The target was a Fe/B12 periplasmic-binding domain-containing protein from Pseudomonadota.

Target sequence: MLKHKISPSLLRWVLTGLLMIGSALAHAAKTPQRVVALTWEAAEHLVEMGITPLAVADADDYKVWVVRPALPSSVLNTGSRVEPNLELLAELKPDLIISSPALEDLRGKLERIAPVESFDSYRQDHNNYETARQNYLTLARQFNRLDQAQQRLAEMDRHIAELRQRLLEHFNGEPPKVTMIRFSTPAVVYVYGDNSMPQYAMNLLHLQPAYPLPATAWGITQKPISDLGKIREGAVLHIEPFSQEDKLFPTRLWQAMPFVQARRFATVRSTWTYGGVFSVEYLAESLVDALLTLQPE

Starting minibinder sequence: SDDDDDDDEELREMLEELREFLEDFRAYREDGDDDDEDTRFFRAMFYEFFFIVRREFKELGYSNQQFQSFFRRAAR

Structure prediction before any mutation:
Amino acid sequence: MLKHKISPSLLRWVLTGLLMIGSALAHAAKTPQRVVALTWEAAEHLVEMGITPLAVADADDYKVWVVRPALPSSVLNTGSRVEPNLELLAELKPDLIISSPALEDLRGKLERIAPVESFDSYRQDHNNYETARQNYLTLARQFNRLDQAQQRLAEMDRHIAELRQRLLEHFNGEPPKVTMIRFSTPAVVYVYGDNSMPQYAMNLLHLQPAYPLPATAWGITQKPISDLGKIREGAVLHIEPFSQEDKLFPTRLWQAMPFVQARRFATVRSTWTYGGVFSVEYLAESLVDALLTLQPE
Amino acid sequence: SDDDDDDDEELREMLEELREFLEDFRAYREDGDDDDEDTRFFRAMFYEFFFIVRREFKELGYSNQQFQSFFRRAAR
Repeated sequence: MLKHKISPSLLRWVLTGLLMIGSALAHAAKTPQRVVALTWEAAEHLVEMGITPLAVADADDYKVWVVRPALPSSVLNTGSRVEPNLELLAELKPDLIISSPALEDLRGKLERIAPVESFDSYRQDHNNYETARQNYLTLARQFNRLDQAQQRLAEMDRHIAELRQRLLEHFNGEPPKVTMIRFSTPAVVYVYGDNSMPQYAMNLLHLQPAYPLPATAWGITQKPISDLGKIREGAVLHIEPFSQEDKLFPTRLWQAMPFVQARRFATVRSTWTYGGVFSVEYLAESLVDALLTLQPE
Repeated sequence: SDDDDDDDEELREMLEELREFLEDFRAYREDGDDDDEDTRFFRAMFYEFFFIVRREFKELGYSNQQFQSFFRRAAR
């Protein structure tokens, strides 16, 4: 039996220290450790704050179409984004599931597995860029990563400012107006309009649309190829993929397009347009890379 | 005018637009390889469109059965 007497002051210091250690451990234990992302926006945001998700819905397709940020190799696939594998989710024993309003009918089943946090994403009736930015910060608070998240956003803002400066230097202070498209088929295109992620990338670069279109449910308006002939000024940039180039680009219709004649048509490498806030940064980078292939005048 | 009527009109327009996207895409890929890059990409993108429409239906109080019925009619 220890007979050493501890002074009241020393005992108070030891107990205070143990309480502070216990509080820190309890606080850390409330931070999620085993998170599953049922959306690609959530997966992007977790990785961009230094959190490796346990699993991601459609993780294999994420690696092909979202690409950046890369998913760590340990990340498991939880099945389709539209029909998550509930048995696998239960087996993984997550302590947080990040979902969306589109999966609200599954909330009850998901809640039996783990707490569910739902983030609203792409909509016609809100600012999709600002919502993605706020979703990132809200998620970062839950992981005690707010400082890192704010620093990452500041880095993004600086990177976009540098990209904007490169455009100004290349185009002698007058970058062209831009139309962003995606080919569906040799006869049909999707033209990006208001509230689309490509339009937000353009806005951040201070680029104006040559063919402005209103917001729609998906940020695109479907047009026949011949409609592009209305674009009499500026550049047209198309986002990959489009494997049927040989059925369109050699045609007289295509060769007669004003932007083709003016050599103001370029390719944007494949970039996801329904991701989180950083997909806009990556889209801005790809957009600038494409524009820098054009002659200044 | 009633907000419910405007919402039903908007949903109908969204579903019709999705059906048109799918029809145009399928028409130009008669013997398309399901494994080609374009087909795999547009499957991922159309899942996003489907996801958005499903959310709008749920927020207006439609059941999954009602949504499936509307989708089947529009997909024809």

All structures and binding outcomes described here were predicted by computation, and none was measured.

## Candidate 1

The predicted outcome of Ala44→Thr/Phe49→Ala/Arg55→Lys in the binder was a large loss of binding. In helix 2, Ala44 had sat against target Trp272, and Phe49 against target Trp218, Ile220 and Tyr274. Arg55 had formed a salt bridge with target Asp120 and a hydrogen bond to the backbone of target Tyr122. Crowding, lost aromatic surface or lysine's shorter reach could each have mattered, but the candidate could not be placed reliably on the target.

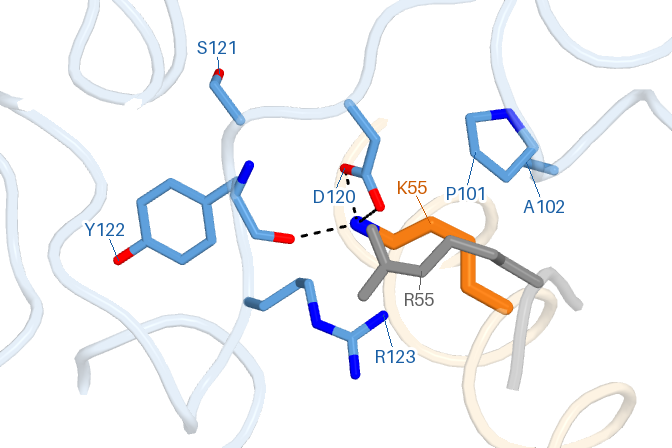
Arg55→Lys is shown with the old side chain in gray, the new one in orange, and target residues including Asp120, Tyr122 and Arg123 in blue. In every panel, a dashed line is a polar contact in that particular model; the text follows the consensus of the predictions, so the two can differ.

## Candidate 2

With Ile52→Leu/Arg54→Tyr, modelled affinity fell far below that of the running best, still the starting design. Binder Ile52 had touched target Tyr122 and Trp218, while Arg54 had paired with target Asp105 and hydrogen-bonded to the backbone of target Val82. Tyrosine cannot form that salt bridge, a plausible cost, although no dependable complex emerged and leucine may also have contributed.

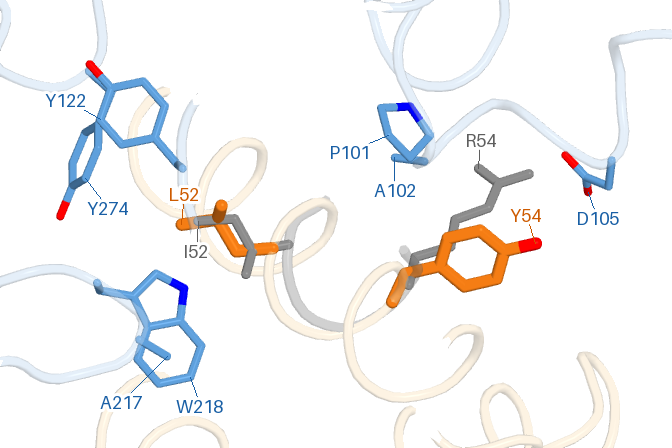
Ile52→Leu/Arg54→Tyr is shown with target Asp105, Tyr122 and Trp218.

## Candidate 3

When Phe25→Tyr/Phe51→His was tried, predicted binding dropped. Binder position 25 made no lasting target contact in either form. Phe51 had nestled among target Arg81, Val82, Ala102 and Leu103. Histidine kept the last two contacts and hydrogen-bonded to the Arg81 backbone, but lost Val82. This largely nonpolar patch probably suited the more hydrophobic ring.

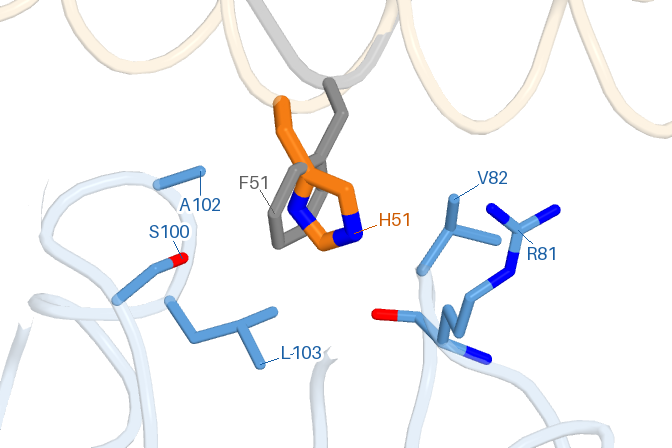
Phe51→His is shown among target Arg81, Val82, Ala102 and Leu103.

## Candidate 4

The computed result of Phe42→Tyr/Glu48→Lys/Glu59→Lys was a severe loss of binding. Binder Phe42 had rested on target Ser184 and Tyr190, and Glu48 and Glu59 had formed salt bridges with target Arg81 and Arg123, respectively. Reversing the charge beside Arg81 may have been especially costly, but with three substitutions and no trustworthy bound structure, the cause remained open.

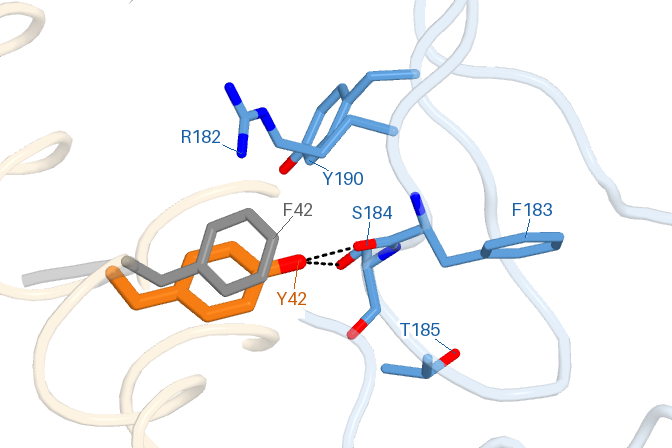
Phe42→Tyr is shown beside target Arg182, Ser184 and Tyr190.

## Candidate 5

Relative to the running best, Arg40→Met/Asn64→Tyr raised the predicted affinity. Binder position 40 only grazed target Trp65, before and after. In helix 3, Tyr64 lay against target Asp105, replacing asparagine's hydrogen bond with packing. Binder Phe51 also gained contacts with target Thr39 and Ser100, and Arg54 with target Leu103. Closer packing in this region may have outweighed losses elsewhere, including the salt bridge from binder Glu56 to target Arg123. Both substitutions were carried forward.

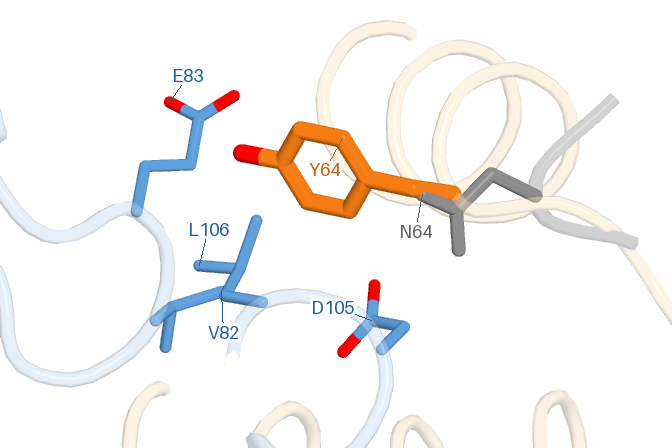
Asn64→Tyr is shown near target Val82, Glu83, Asp105 and Leu106.

## Candidate 6

Glu20→Asp/Phe67→Ile was tried next, and binding declined in the model. Binder position 20 remained at the fringe of target Gln222. Phe67 had leaned on target Val82, whereas isoleucine found no consistent partner, suggesting that the ring's reach was useful there.

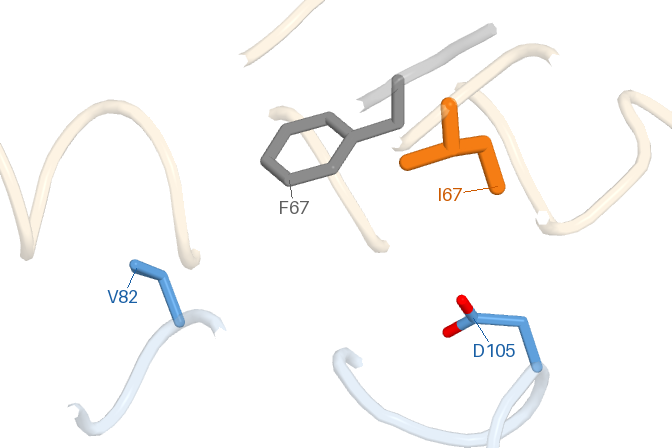
Phe67→Ile is shown with target Val82 and Asp105.

## Candidate 7

The outcome of Tyr47→Ser was a predicted loss of binding. The binder's tyrosine had covered target Val82, while serine scarcely reached that residue or target Arg81. As the only substitution, it accounted for the loss, probably because a small polar side chain left the valine's nonpolar surface less buried.

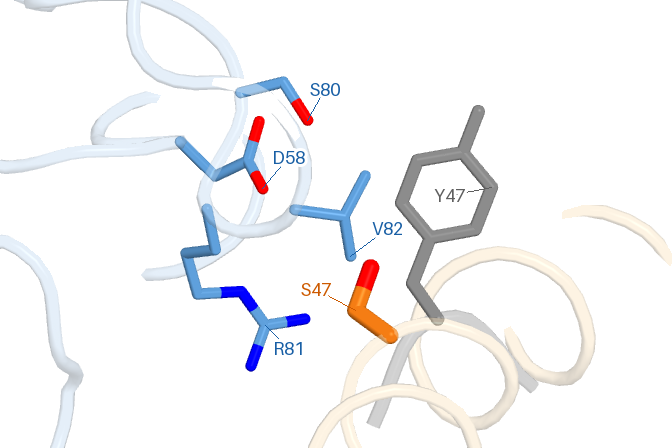
Tyr47→Ser is shown beside target Asp58, Arg81 and Val82.

## Candidate 8

With Glu48→Ile/Arg54→Met/Phe67→Trp, expected affinity was sharply lowered. Binder Glu48 and Arg54 had formed salt bridges with target Arg81 and Asp105, which neither nonpolar replacement could supply. Tryptophan added bulk where Phe67 had met target Val82. Lost charge pairing was a reasonable explanation, although the new complex was too uncertain to interpret.

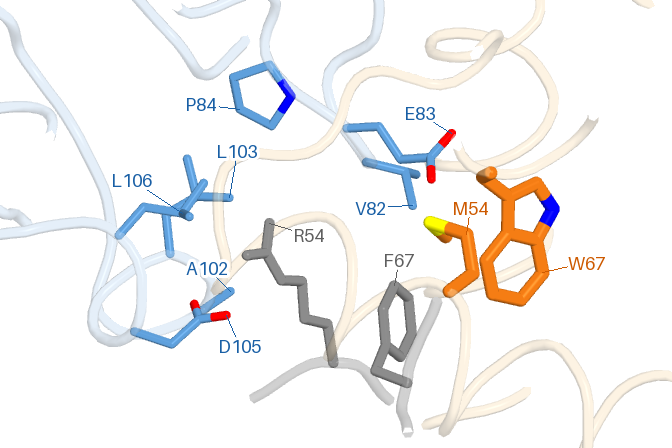
Arg54→Met/Phe67→Trp is overlaid on the earlier design's pose, near target Val82, Glu83, Ala102 and Asp105.

## Candidate 9

When Lys58→His was tried, modelled binding rose. The binder's lysine had only brushed target Glu104 and Asp105, whereas histidine settled against both. Although lysine might seem the natural partner for two acidic residues, the compact ring apparently fitted better than the flexible charged chain. His58 joined the running best.

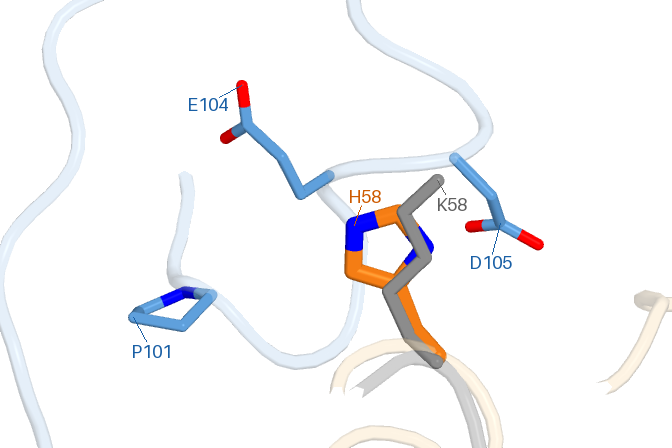
Lys58→His is shown with target Pro101, Glu104 and Asp105.

## Candidate 10

The predicted outcome of Glu37→Arg/Met40→Arg/Glu59→Arg was a gain in binding. Binder Arg37 touched target Trp65 and Pro241, as glutamate had, and the restored Arg40 stayed peripheral. Arg59 gave up the salt bridge to target Arg123 without finding another partner, while binder Met45 gained a contact with target Arg182. These contacts did not readily explain the improvement. All three substitutions were carried forward.

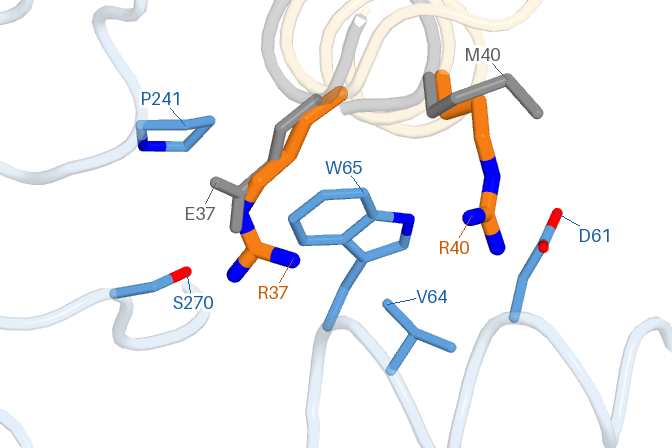
Glu37→Arg/Met40→Arg is shown near target Asp61, Val64, Trp65 and Pro241.

## Candidate 11

Relative to the new running best, Met14→Leu/Phe49→Ala/Arg55→Ala greatly lowered the computed affinity. Binder position 14 lost its hold on target Trp218, and Ala49 retained Trp218 but no longer reached target Ile220 or Tyr274. Ala55 touched target Pro101 and Ala102 but lacked arginine's hydrogen bonds to target Ser121 and Tyr122. Both the lost packing and the lost polar bonds could have contributed.

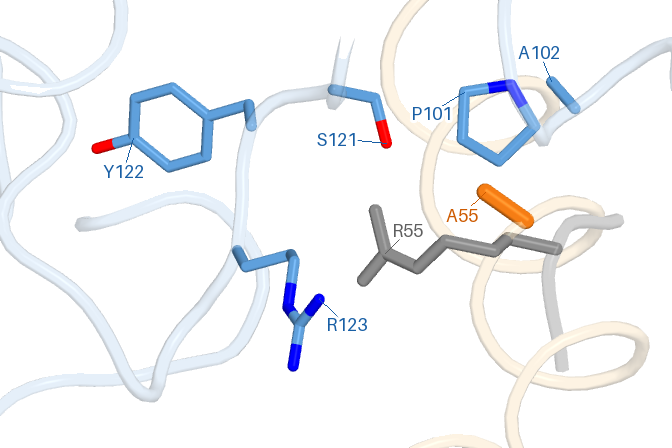
Arg55→Ala is shown among target Pro101, Ser121, Tyr122 and Arg123.

## Candidate 12

Phe49→Ala was tried alone, and predicted binding dropped steeply. Alanine again kept only target Trp218, losing Ile220 and Tyr274. Helix 1 was affected too: binder Met14 lost its packing and Glu17 its hydrogen bond with target Trp218, and binder Phe21 parted from target Ile220. The ring therefore seemed to support a cluster spanning two helices. Its removal could have sufficed to impair candidates 1 and 11, though their other substitutions were not thereby shown to be harmless.

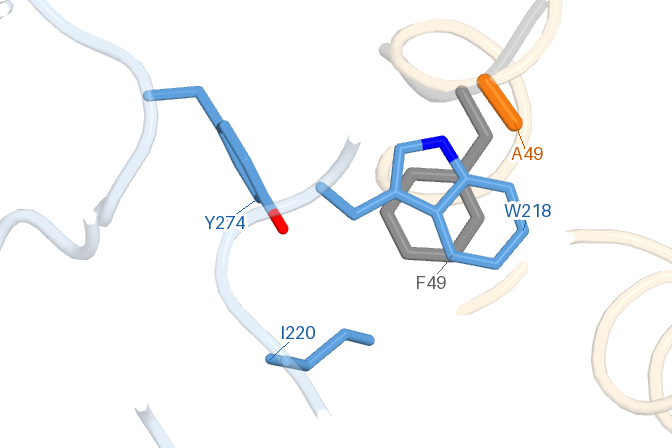
Phe49→Ala is shown with target Trp218, Ile220 and Tyr274.

## Candidate 13

The modelled result of Tyr47→Asp/Tyr64→Asn was a loss of binding. Binder Asp47 still touched target Val82, but lost target Arg81 and brought a negative charge close to target Asp58. Asn64 kept target Asp105 but not Leu106, and its helix 3 neighbours Phe67 and Gln68 lost contact with target Val82 and Glu83. Repulsion and reduced packing were both plausible causes.

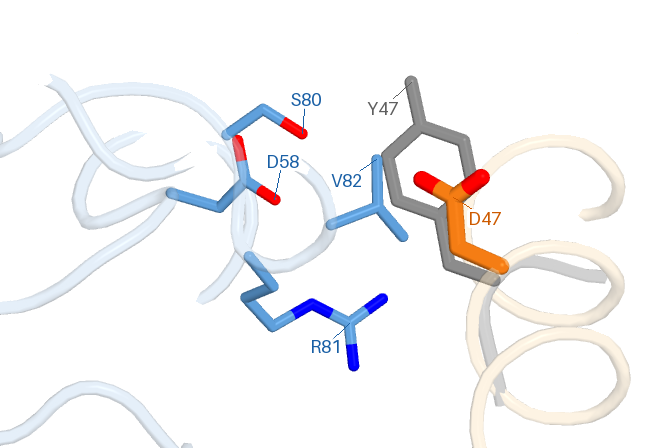
Tyr47→Asp is shown near target Asp58, Arg81 and Val82.

## Candidate 14

With Arg40→Lys/Phe42→Val, predicted affinity was lower than that of the running best. Binder position 40 remained marginal. Phe42 had lain against target Arg182, Ser184 and Tyr190, none of which valine engaged steadily, and nearby binder Met45 lost target Arg182 and Tyr274. The missing ring was the likelier cause, although it was not tested alone.

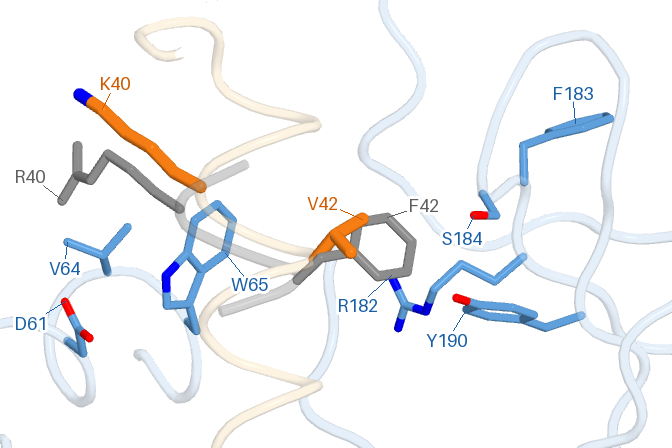
Arg40→Lys/Phe42→Val is shown with target Trp65, Arg182, Ser184 and Tyr190.

## Candidate 15

When Arg37→Tyr/Ile52→Val was tried, computed binding fell sharply. Binder Tyr37 preserved the contacts with target Trp65 and Pro241. Val52, one carbon smaller than isoleucine, kept target Trp218 but lost Ala217, while binder Met14 and Glu17 lost interactions with that tryptophan. Loosening around it may have been responsible, though removing the charge at position 37 could also have mattered.

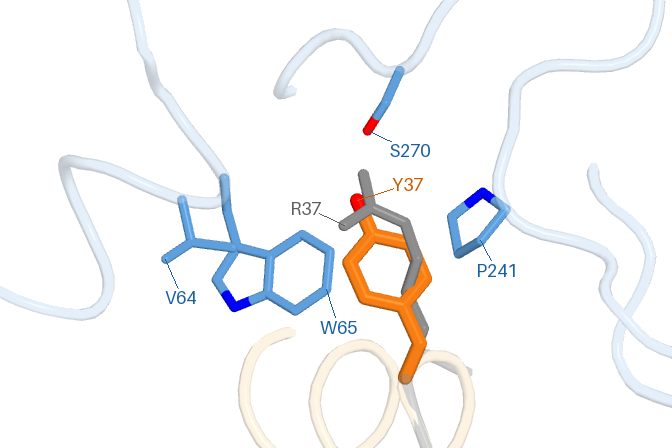
Arg37→Tyr is shown beside target Val64, Trp65 and Pro241.

## What the target favored

The best design overall was candidate 10, which was predicted to bind far better than the start and differed from it by Glu37→Arg/Lys58→His/Glu59→Arg/Asn64→Tyr.

Final sequence: SDDDDDDDEELREMLEELREFLEDFRAYREDGDDDDRDTRFFRAMFYEFFFIVRREFHRLGYSYQQFQSFFRRAAR

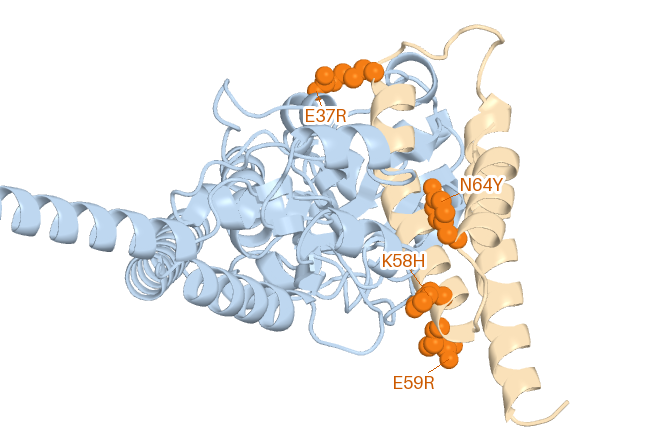
The final complex is shown with the target in pale blue, the binder in pale orange, and side chains that differ from the start as orange spheres.

The predictions favored an interface built on large hydrophobic side chains along binder helix 2. The clearest evidence was for Phe49 against target Trp218, Ile220 and Tyr274, and for Tyr47 over target Val82. Combined substitutions also suggested keeping Ile52 beside target Trp218, Phe42 against target Tyr190, and Phe51 and Phe67 around target Val82.

Around this core, the models favored a histidine at binder position 58 against target Glu104 and Asp105 and, less certainly, a tyrosine at 64. An acid at 48 facing target Arg81, an arginine at 54 facing target Asp105, and the hydrogen-bonding Arg55 all appeared worth preserving, although none was tested alone. Arginines at binder positions 37, 40 and 59 were favored as a group, so the salt bridge at 59 was dispensable in that setting. The changes to avoid, by these predictions, were shrinking the contacting aromatic side chains, loosening the packing around target Trp218, removing the charge pairs at binder positions 48 and 54, and placing an acid beside target Asp58.